The target was Stage III sporulation protein AG from Clostridia.

Target sequence: MVAGLPVTRKNSKTAEDQNAEKTRLESRLEELLSNVEGVGEVEVIIMTGDEGNTENFSISGNNEVTGVLVAAQGAGSAVTVQNIQQAIMALFQIDANKIRIMKMK

Starting minibinder sequence: GPSLANMLMNELLQYKNKKVVERIAMIFLGAMFLFKKKHPKRSRKADMKLLKKIIKKVKKVLKGDLSDEEIINKVREIILDIFLEEIKKLNN

In silico complex, binder last:
Amino acid sequence: MVAGLPVTRKNSKTAEDQNAEKTRLESRLEELLSNVEGVGEVEVIIMTGDEGNTENFSISGNNEVTGVLVAAQGAGSAVTVQNIQQAIMALFQIDANKIRIMKMK
Amino acid sequence: GPSLANMLMNELLQYKNKKVVERIAMIFLGAMFLFKKKHPKRSRKADMKLLKKIIKKVKKVLKGDLSDEEIINKVREIILDIFLEEIKKLNN
């Protein structure tokens, strides 16, 4: 890392903009999942690189999804858990070990 | 007929490299997987119509000035929005 050099791109996002995008993504995913038979109400928390790493290099200012937590009413069913997990793996291109699915009370 | 994901990839490879296009196809497959769990009996013709809408909007992003990761994030948003819009239409 070279300290003091300007960013190579002028198109960067503020932390507030990134937080709003994450919140919208969580809401969209909650809505999509809640429409799946057997899932019920759902809450999603998406974790990005700055939450899961001590160091995160991003030239373009993007954040990689490093974890997804899902609480779903239907997560008592193994089939429902598997379906949610498979979808999230594809949507975010992350391994199953970064996905935590639990039953919502 | 050829898979919808293959059709998507063939259209988008004209604009971006295989690695980016494969990630977009995975996003599409993830969203479609959830959608089909709710609507398993939709015709291929209806699904093709949805795919064409996705391709149109995604092409605009690929023609722009975004980095690969910015493309992926924007495309995920577009694909989720399109499927959610379709779900709302089908629920009415």

All structures and binding outcomes described here were computed by a predictive model rather than measured.

## Step 1: Leu80 and Leu84

The binder's fourth helix received tryptophan in place of Leu80 and alanine in place of Leu84. Both leucines had rested against the target's Arg28, and Leu84 also against Glu31 and Leu32. For this variant, predicted affinity declined steeply, and the starting design remained the parent sequence. No reliable complex emerged. Tryptophan may have crowded the interface, or alanine may have left a hollow.

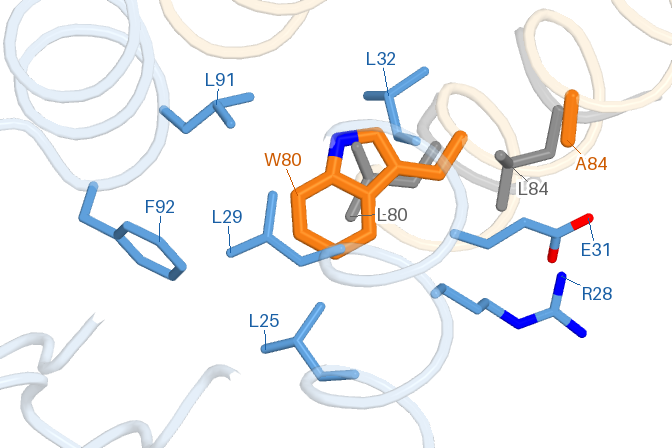
Tryptophan in place of Leu80 and alanine in place of Leu84 near the target's Arg28, Glu31 and Leu32, with old side chains gray, new ones orange and target residues blue. Only one of the repeated predictions is pictured each time, with dashes for its possible hydrogen bonds; the discussion ignores those that don't recur across predictions.

## Step 2: Arg23

Tyrosine went in place of Arg23, a residue of the binder's second helix that lay against the target's Gln93 and hydrogen-bonded to it. Our calculations indicated that the substitution strongly disfavored complex formation, and it was dropped. Tyrosine still touched Gln93 but made no hydrogen bond, suggesting that arginine's long, flexible donor side chain mattered.

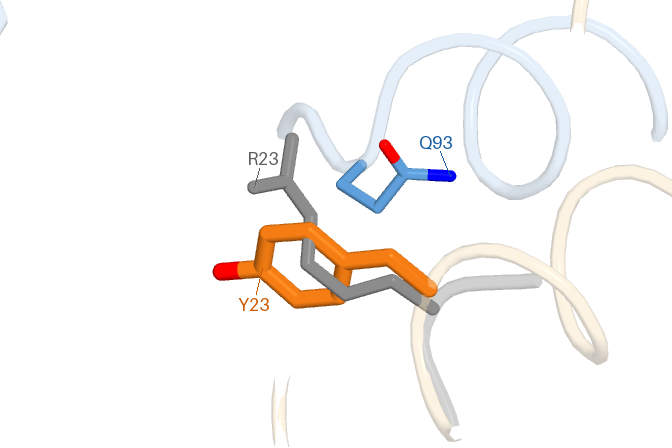
Tyrosine in place of Arg23, beside the target's Gln93.

## Step 3: Glu77 and Ile87

The fourth helix took arginine in place of Glu77 and valine in place of Ile87. Glu77 had formed a salt bridge with the target's Arg28, while Ile87 touched its Asn35. With this pair, the binder was expected to bind far less avidly, so neither was kept.

Arg77 paired with the target's Glu21 but brought positive charge close to its Arg24 and Arg28, a plausible source of repulsion. Valine still reached Asn35, though its share in the loss could not be separated.

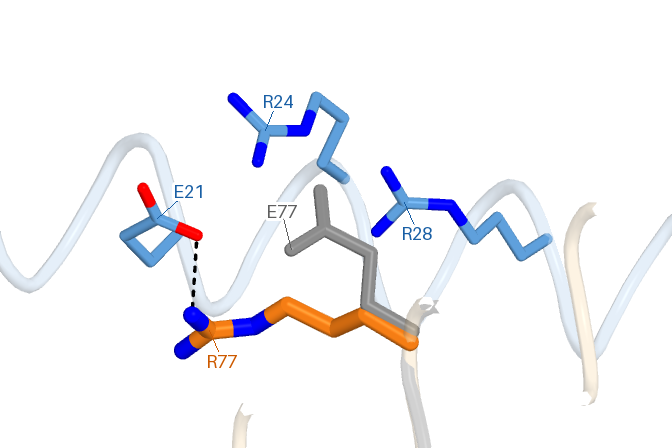
Arginine in place of Glu77, among the target's Glu21, Arg24 and Arg28.

## Step 4: Ile72 and Asp81

The same helix received proline in place of Ile72, which grazed the target's Gln93, and tyrosine in place of Asp81, which formed a salt bridge with its Arg28. Carrying both, the modelled complex appeared less stable, and the parent sequence stood.

Tyr81 lay against Arg28 without the charge pairing, and Pro72 made no lasting contact. Proline cannot donate a backbone hydrogen bond, so a disturbed helix was as plausible a cause as the missing salt bridge.

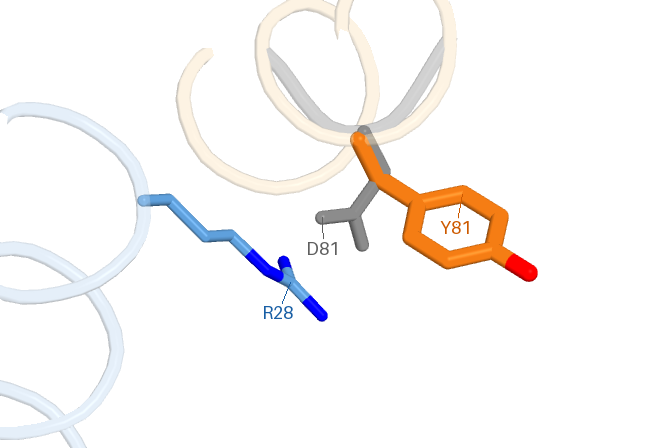
Tyrosine in place of Asp81, beside the target's Arg28.

## Step 5: Arg23 and Lys38

The second helix took glutamate in place of Arg23, the hydrogen-bond partner of the target's Gln93, and asparagine in place of Lys38, which only brushed its Asn35. Predicted affinity declined for this variant, and both substitutions were discarded.

Asn38 gained a hydrogen bond to the backbone of Asn35, whereas Glu23 touched Gln93 without bonding to it. The tyrosine in step 2 had lost the same bond, making position 23 the likelier culprit.

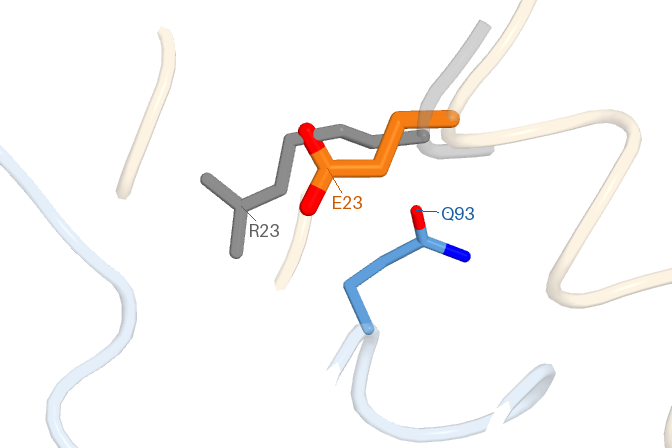
Glutamate in place of Arg23, beside the target's Gln93.

## Step 6: Arg76

Aspartate went in place of Arg76 on the binder's fourth helix. The arginine had lain against the target's Leu25 and Phe92 and hydrogen-bonded to the backbone of Leu91. Calculations indicated that this greatly disfavored complex formation, and arginine stayed.

The model could not settle on a bound arrangement. Arginine combines a greasy stem with a hydrogen-bonding tip, and short, negative aspartate could presumably replace neither.

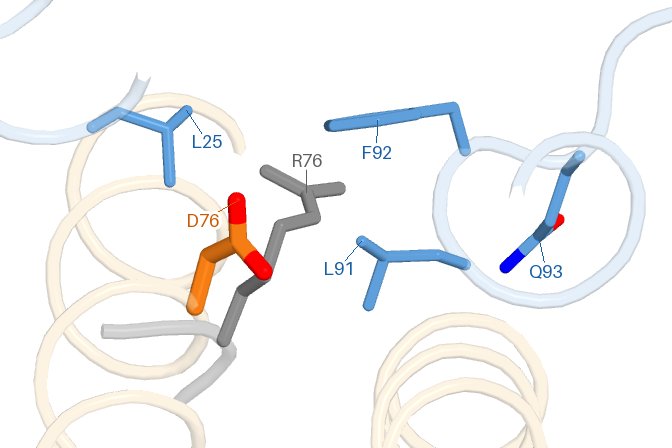
Aspartate in place of Arg76, near the target's Leu25, Leu91 and Phe92.

## Step 7: Phe33

The second helix received tyrosine in place of Phe33, whose ring rested on the target's Asn83. With tyrosine, the binder was predicted to bind less avidly, and phenylalanine was retained.

Tyr33 kept that contact and added hydrogen bonds to the target's Asn83 and Gln86, so the contacts did not explain the decline. Perhaps the new bonds failed to repay the cost of stripping water from the hydroxyl.

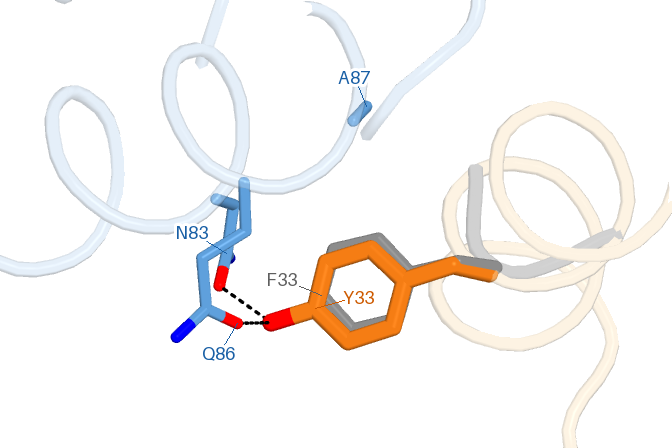
Tyrosine in place of Phe33, near the target's Asn83, Gln86 and Ala87.

## Step 8: Leu34 and Leu84

The binder took glutamine in place of Leu34 and asparagine in place of Leu84. From the second helix, Leu34 had nestled among the target's Leu32, Leu33, Val36 and Ala87, while Leu84 covered its Arg28, Glu31 and Leu32. The predicted complex appeared far less stable than that of the parent sequence, and the pair was rejected.

No dependable binding geometry was found. Polar amides probably suited this largely hydrophobic surface poorly, although neither substitution was tested alone.

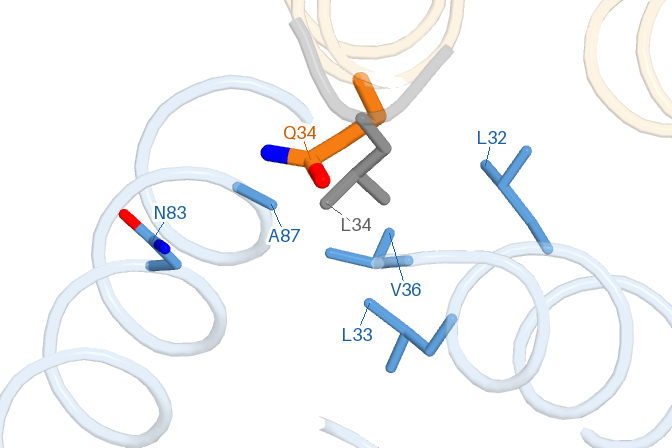
Glutamine in place of Leu34, near the target's Leu32, Leu33, Val36 and Ala87.

## Step 9: Glu69 and Glu77

The fourth helix received glutamine in place of Glu69 and phenylalanine in place of Glu77. Glu69 had sat near the target's like-charged Glu64, and Glu77 had paired with its Arg28. For this variant, predicted affinity improved, and it became the parent sequence.

Phe77 spread across the target's Arg24, Leu25 and Arg28. Gln69 touched the target's Asn62, to which the binder's Ser67 now hydrogen-bonded. Relief of repulsion, a ring lying on leucine and arginine stems, or both could have outweighed the surrendered salt bridge.

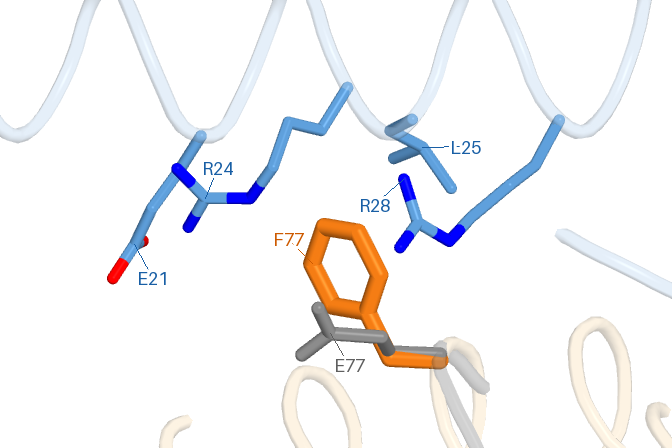
Phenylalanine in place of Glu77, near the target's Arg24, Leu25 and Arg28.

## Step 10: Ile27 and Leu84

Leucine went in place of Ile27, which met the target's Leu91 from the second helix, and arginine in place of Leu84, which covered its Arg28, Glu31 and Leu32. Our calculations indicated that the pair disfavored complex formation, so the parent sequence was unchanged.

Leu27 still met Leu91. Arg84 gained a salt bridge with Glu31 but left Leu32 and put like charge near Arg28, against which the binder's Asp81 no longer packed. Position 84 thus seemed the likelier problem.

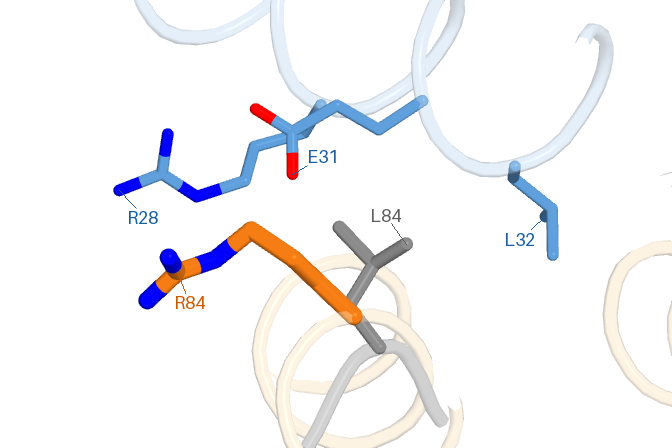
Arginine in place of Leu84, near the target's Arg28, Glu31 and Leu32.

## Step 11: Leu34 and Glu70

The binder received methionine in place of Leu34, seated among the target's Leu32, Leu33, Val36 and Ala87, and aspartate in place of Glu70, which skimmed its Ser60 and Asn62 from the fourth helix. With these, the binder was expected to bind about as before, and they were not adopted.

Met34 reached the same hydrophobic partners, suggesting that the pocket accepted another flexible nonpolar side chain. Asp70 had no persistent contact, and the binder's Ser67 lost its bond to Asn62.

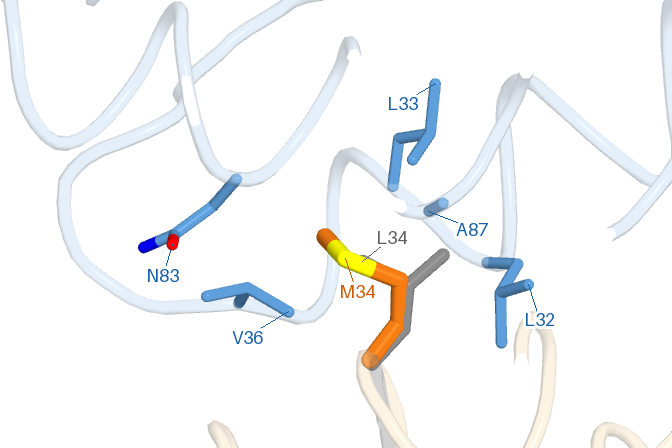
Methionine in place of Leu34, among the target's Leu32, Leu33, Val36 and Ala87.

## Step 12: Ile27

Valine went in place of Ile27, the binder residue resting on the target's Leu91. Carrying valine, the modelled complex appeared about as stable as before, and the parent sequence kept isoleucine.

The smaller side chain still reached Leu91, which probably sufficed. The binder's Ser67 and Gln69 lost contact with the target's Asn62, hinting that those interactions contributed little.

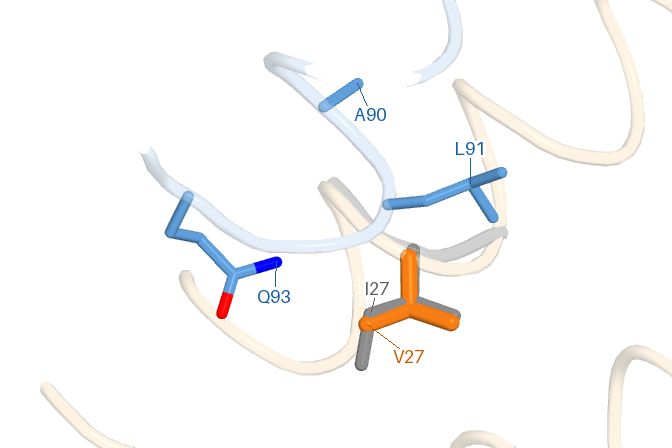
Valine in place of Ile27, near the target's Ala90, Leu91 and Gln93.

## Step 13: Lys37

The binder's second helix took leucine in place of Lys37, which had leaned on the target's Val36 without forming a salt bridge. Predicted affinity improved, and leucine joined Gln69 and Phe77 in the parent sequence.

Leu37 kept the Val36 contact and also reached the target's Asn83. Lysine had apparently served only as a greasy surface here, a job that leucine could do without carrying a charge.

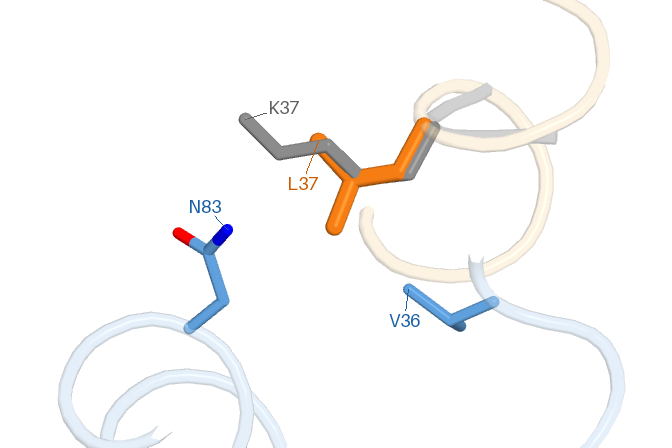
Leucine in place of Lys37, beside the target's Val36 and Asn83.

## Step 14: Leu84

Methionine went in place of the binder's Leu84, which covered the target's Arg28, Glu31 and Leu32. Calculations indicated that this disfavored complex formation, and leucine stayed.

Met84 held Glu31 and Leu32 but lost Arg28. Contacts also shifted elsewhere: some formed, but the binder's Arg76 left the target's Leu25, and its Arg23 lost a salt bridge that the parent sequence made with the target's Glu64. Leucine's branched shape seemed to matter as well as its hydrophobicity.

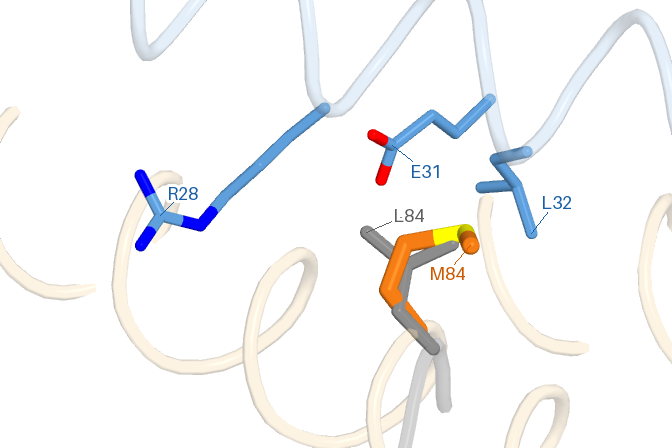
Methionine in place of Leu84, near the target's Arg28, Glu31 and Leu32.

## Step 15: Leu80

The binder received tyrosine in place of Leu80, which by now only brushed the target's Leu25, Arg28, Leu32 and Leu91. With tyrosine, it was predicted to bind less avidly, and the substitution was set aside.

Tyr80 packed against all of those residues, but the binder's Ile27 lost the target's Leu91, and its Arg23 lost the hydrogen bond to Gln93. The ring may have wedged neighboring contacts apart, as tryptophan might have done in step 1.

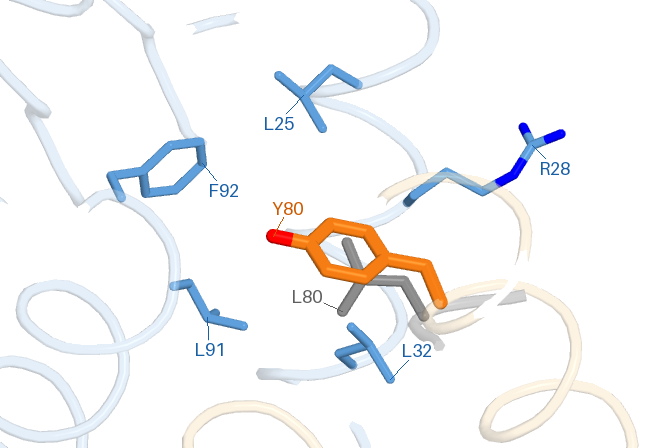
Tyrosine in place of Leu80, among the target's Leu25, Arg28, Leu32 and Leu91.

## Step 16: Ile27 and Arg76

The binder took valine in place of Ile27 and isoleucine in place of Arg76. Ile27 had rested on the target's Leu91, while Arg76 bonded to that residue's backbone and touched Leu25 and Phe92. The computed complex appeared less stable than that of the parent sequence, and neither substitution was kept.

Ile76 met the target's Phe57 and Phe92 but lost Leu25 and the hydrogen bond, and Val27 only grazed Ala90 and Leu91. Because valine alone had been neutral in step 12, losing arginine was the probable cause.

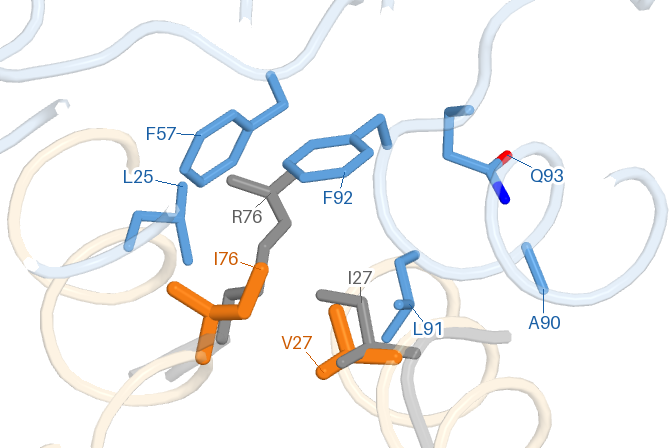
Isoleucine in place of Arg76 and valine in place of Ile27, near the target's Leu25, Phe57, Leu91 and Phe92.

## Step 17: Gly30 and Phe77

Valine went in place of Gly30, which lightly touched the target's Ala87, Ala90 and Leu91 from the second helix, and threonine in place of Phe77, which covered its Glu21, Arg24, Leu25 and Arg28. For this variant, predicted affinity declined sharply, and the parent sequence stood.

The model gave no trustworthy complex. Valine may have collided with the target where glycine allowed a close approach, or threonine may have uncovered too much surface.

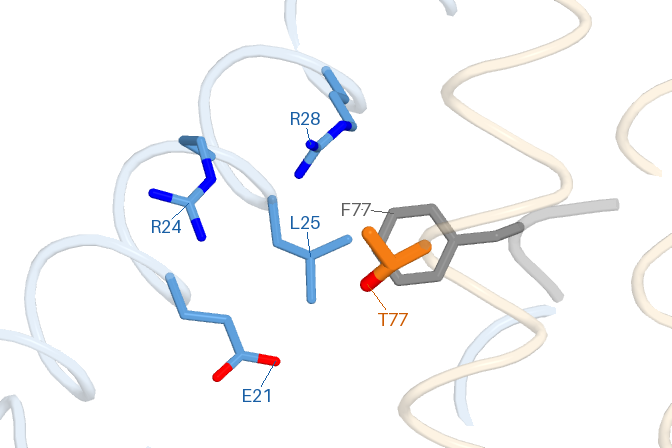
Threonine in place of Phe77, near the target's Glu21, Arg24, Leu25 and Arg28.

## The resulting binder

The best design came from step 13 and carried leucine in place of Lys37, glutamine in place of Glu69 and phenylalanine in place of Glu77. Its interface was modelled with confidence, and its predicted binding was far better than that of the starting design.

Final sequence: GPSLANMLMNELLQYKNKKVVERIAMIFLGAMFLFKLKHPKRSRKADMKLLKKIIKKVKKVLKGDLSDQEIINKVRFIILDIFLEEIKKLNN

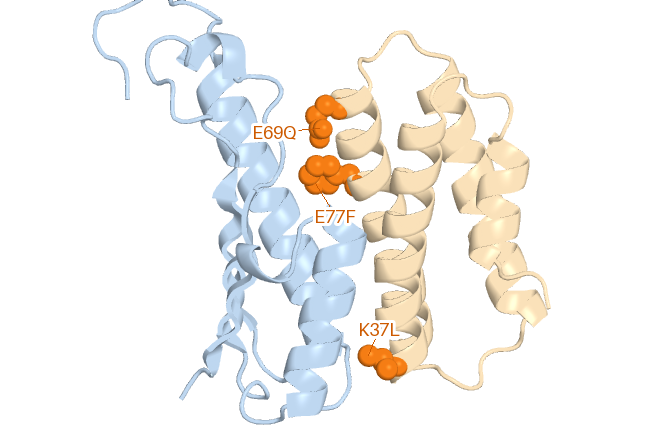
The whole final complex, with the target pale blue, the binder pale orange and side chains that differ from the start as orange spheres.

## What the target wanted

The predictions favored a hydrophobic core presented by the binder's second and fourth helices. The second supplied leucine or methionine at 34 for the target's Leu32, Leu33, Val36 and Ala87, leucine at 37 for Val36, phenylalanine at 33 for Asn83, and isoleucine or valine at 27 for Leu91. The fourth supplied leucine at 84 over the target's Arg28, Glu31 and Leu32, and phenylalanine at 77 across Arg24, Leu25 and Arg28, the latter favored together with a neutral residue at 69, near Glu64.

Around that core, the predictions favored keeping the binder's Arg23 for the target's Gln93 and Glu64, and its Arg76 for the Leu91 backbone and nearby hydrophobic side chains. Evidence for the binder's Asp81 and Gly30 came only from paired substitutions.

The features to avoid, by these predictions, were bulky rings at 80, a hydroxyl on the ring at 33 and methionine at 84, and, less certainly, added positive charge near the target's Arg28 or polar side chains at 34 and 84. Extra contacts did not by themselves improve predicted binding, especially when established ones were lost.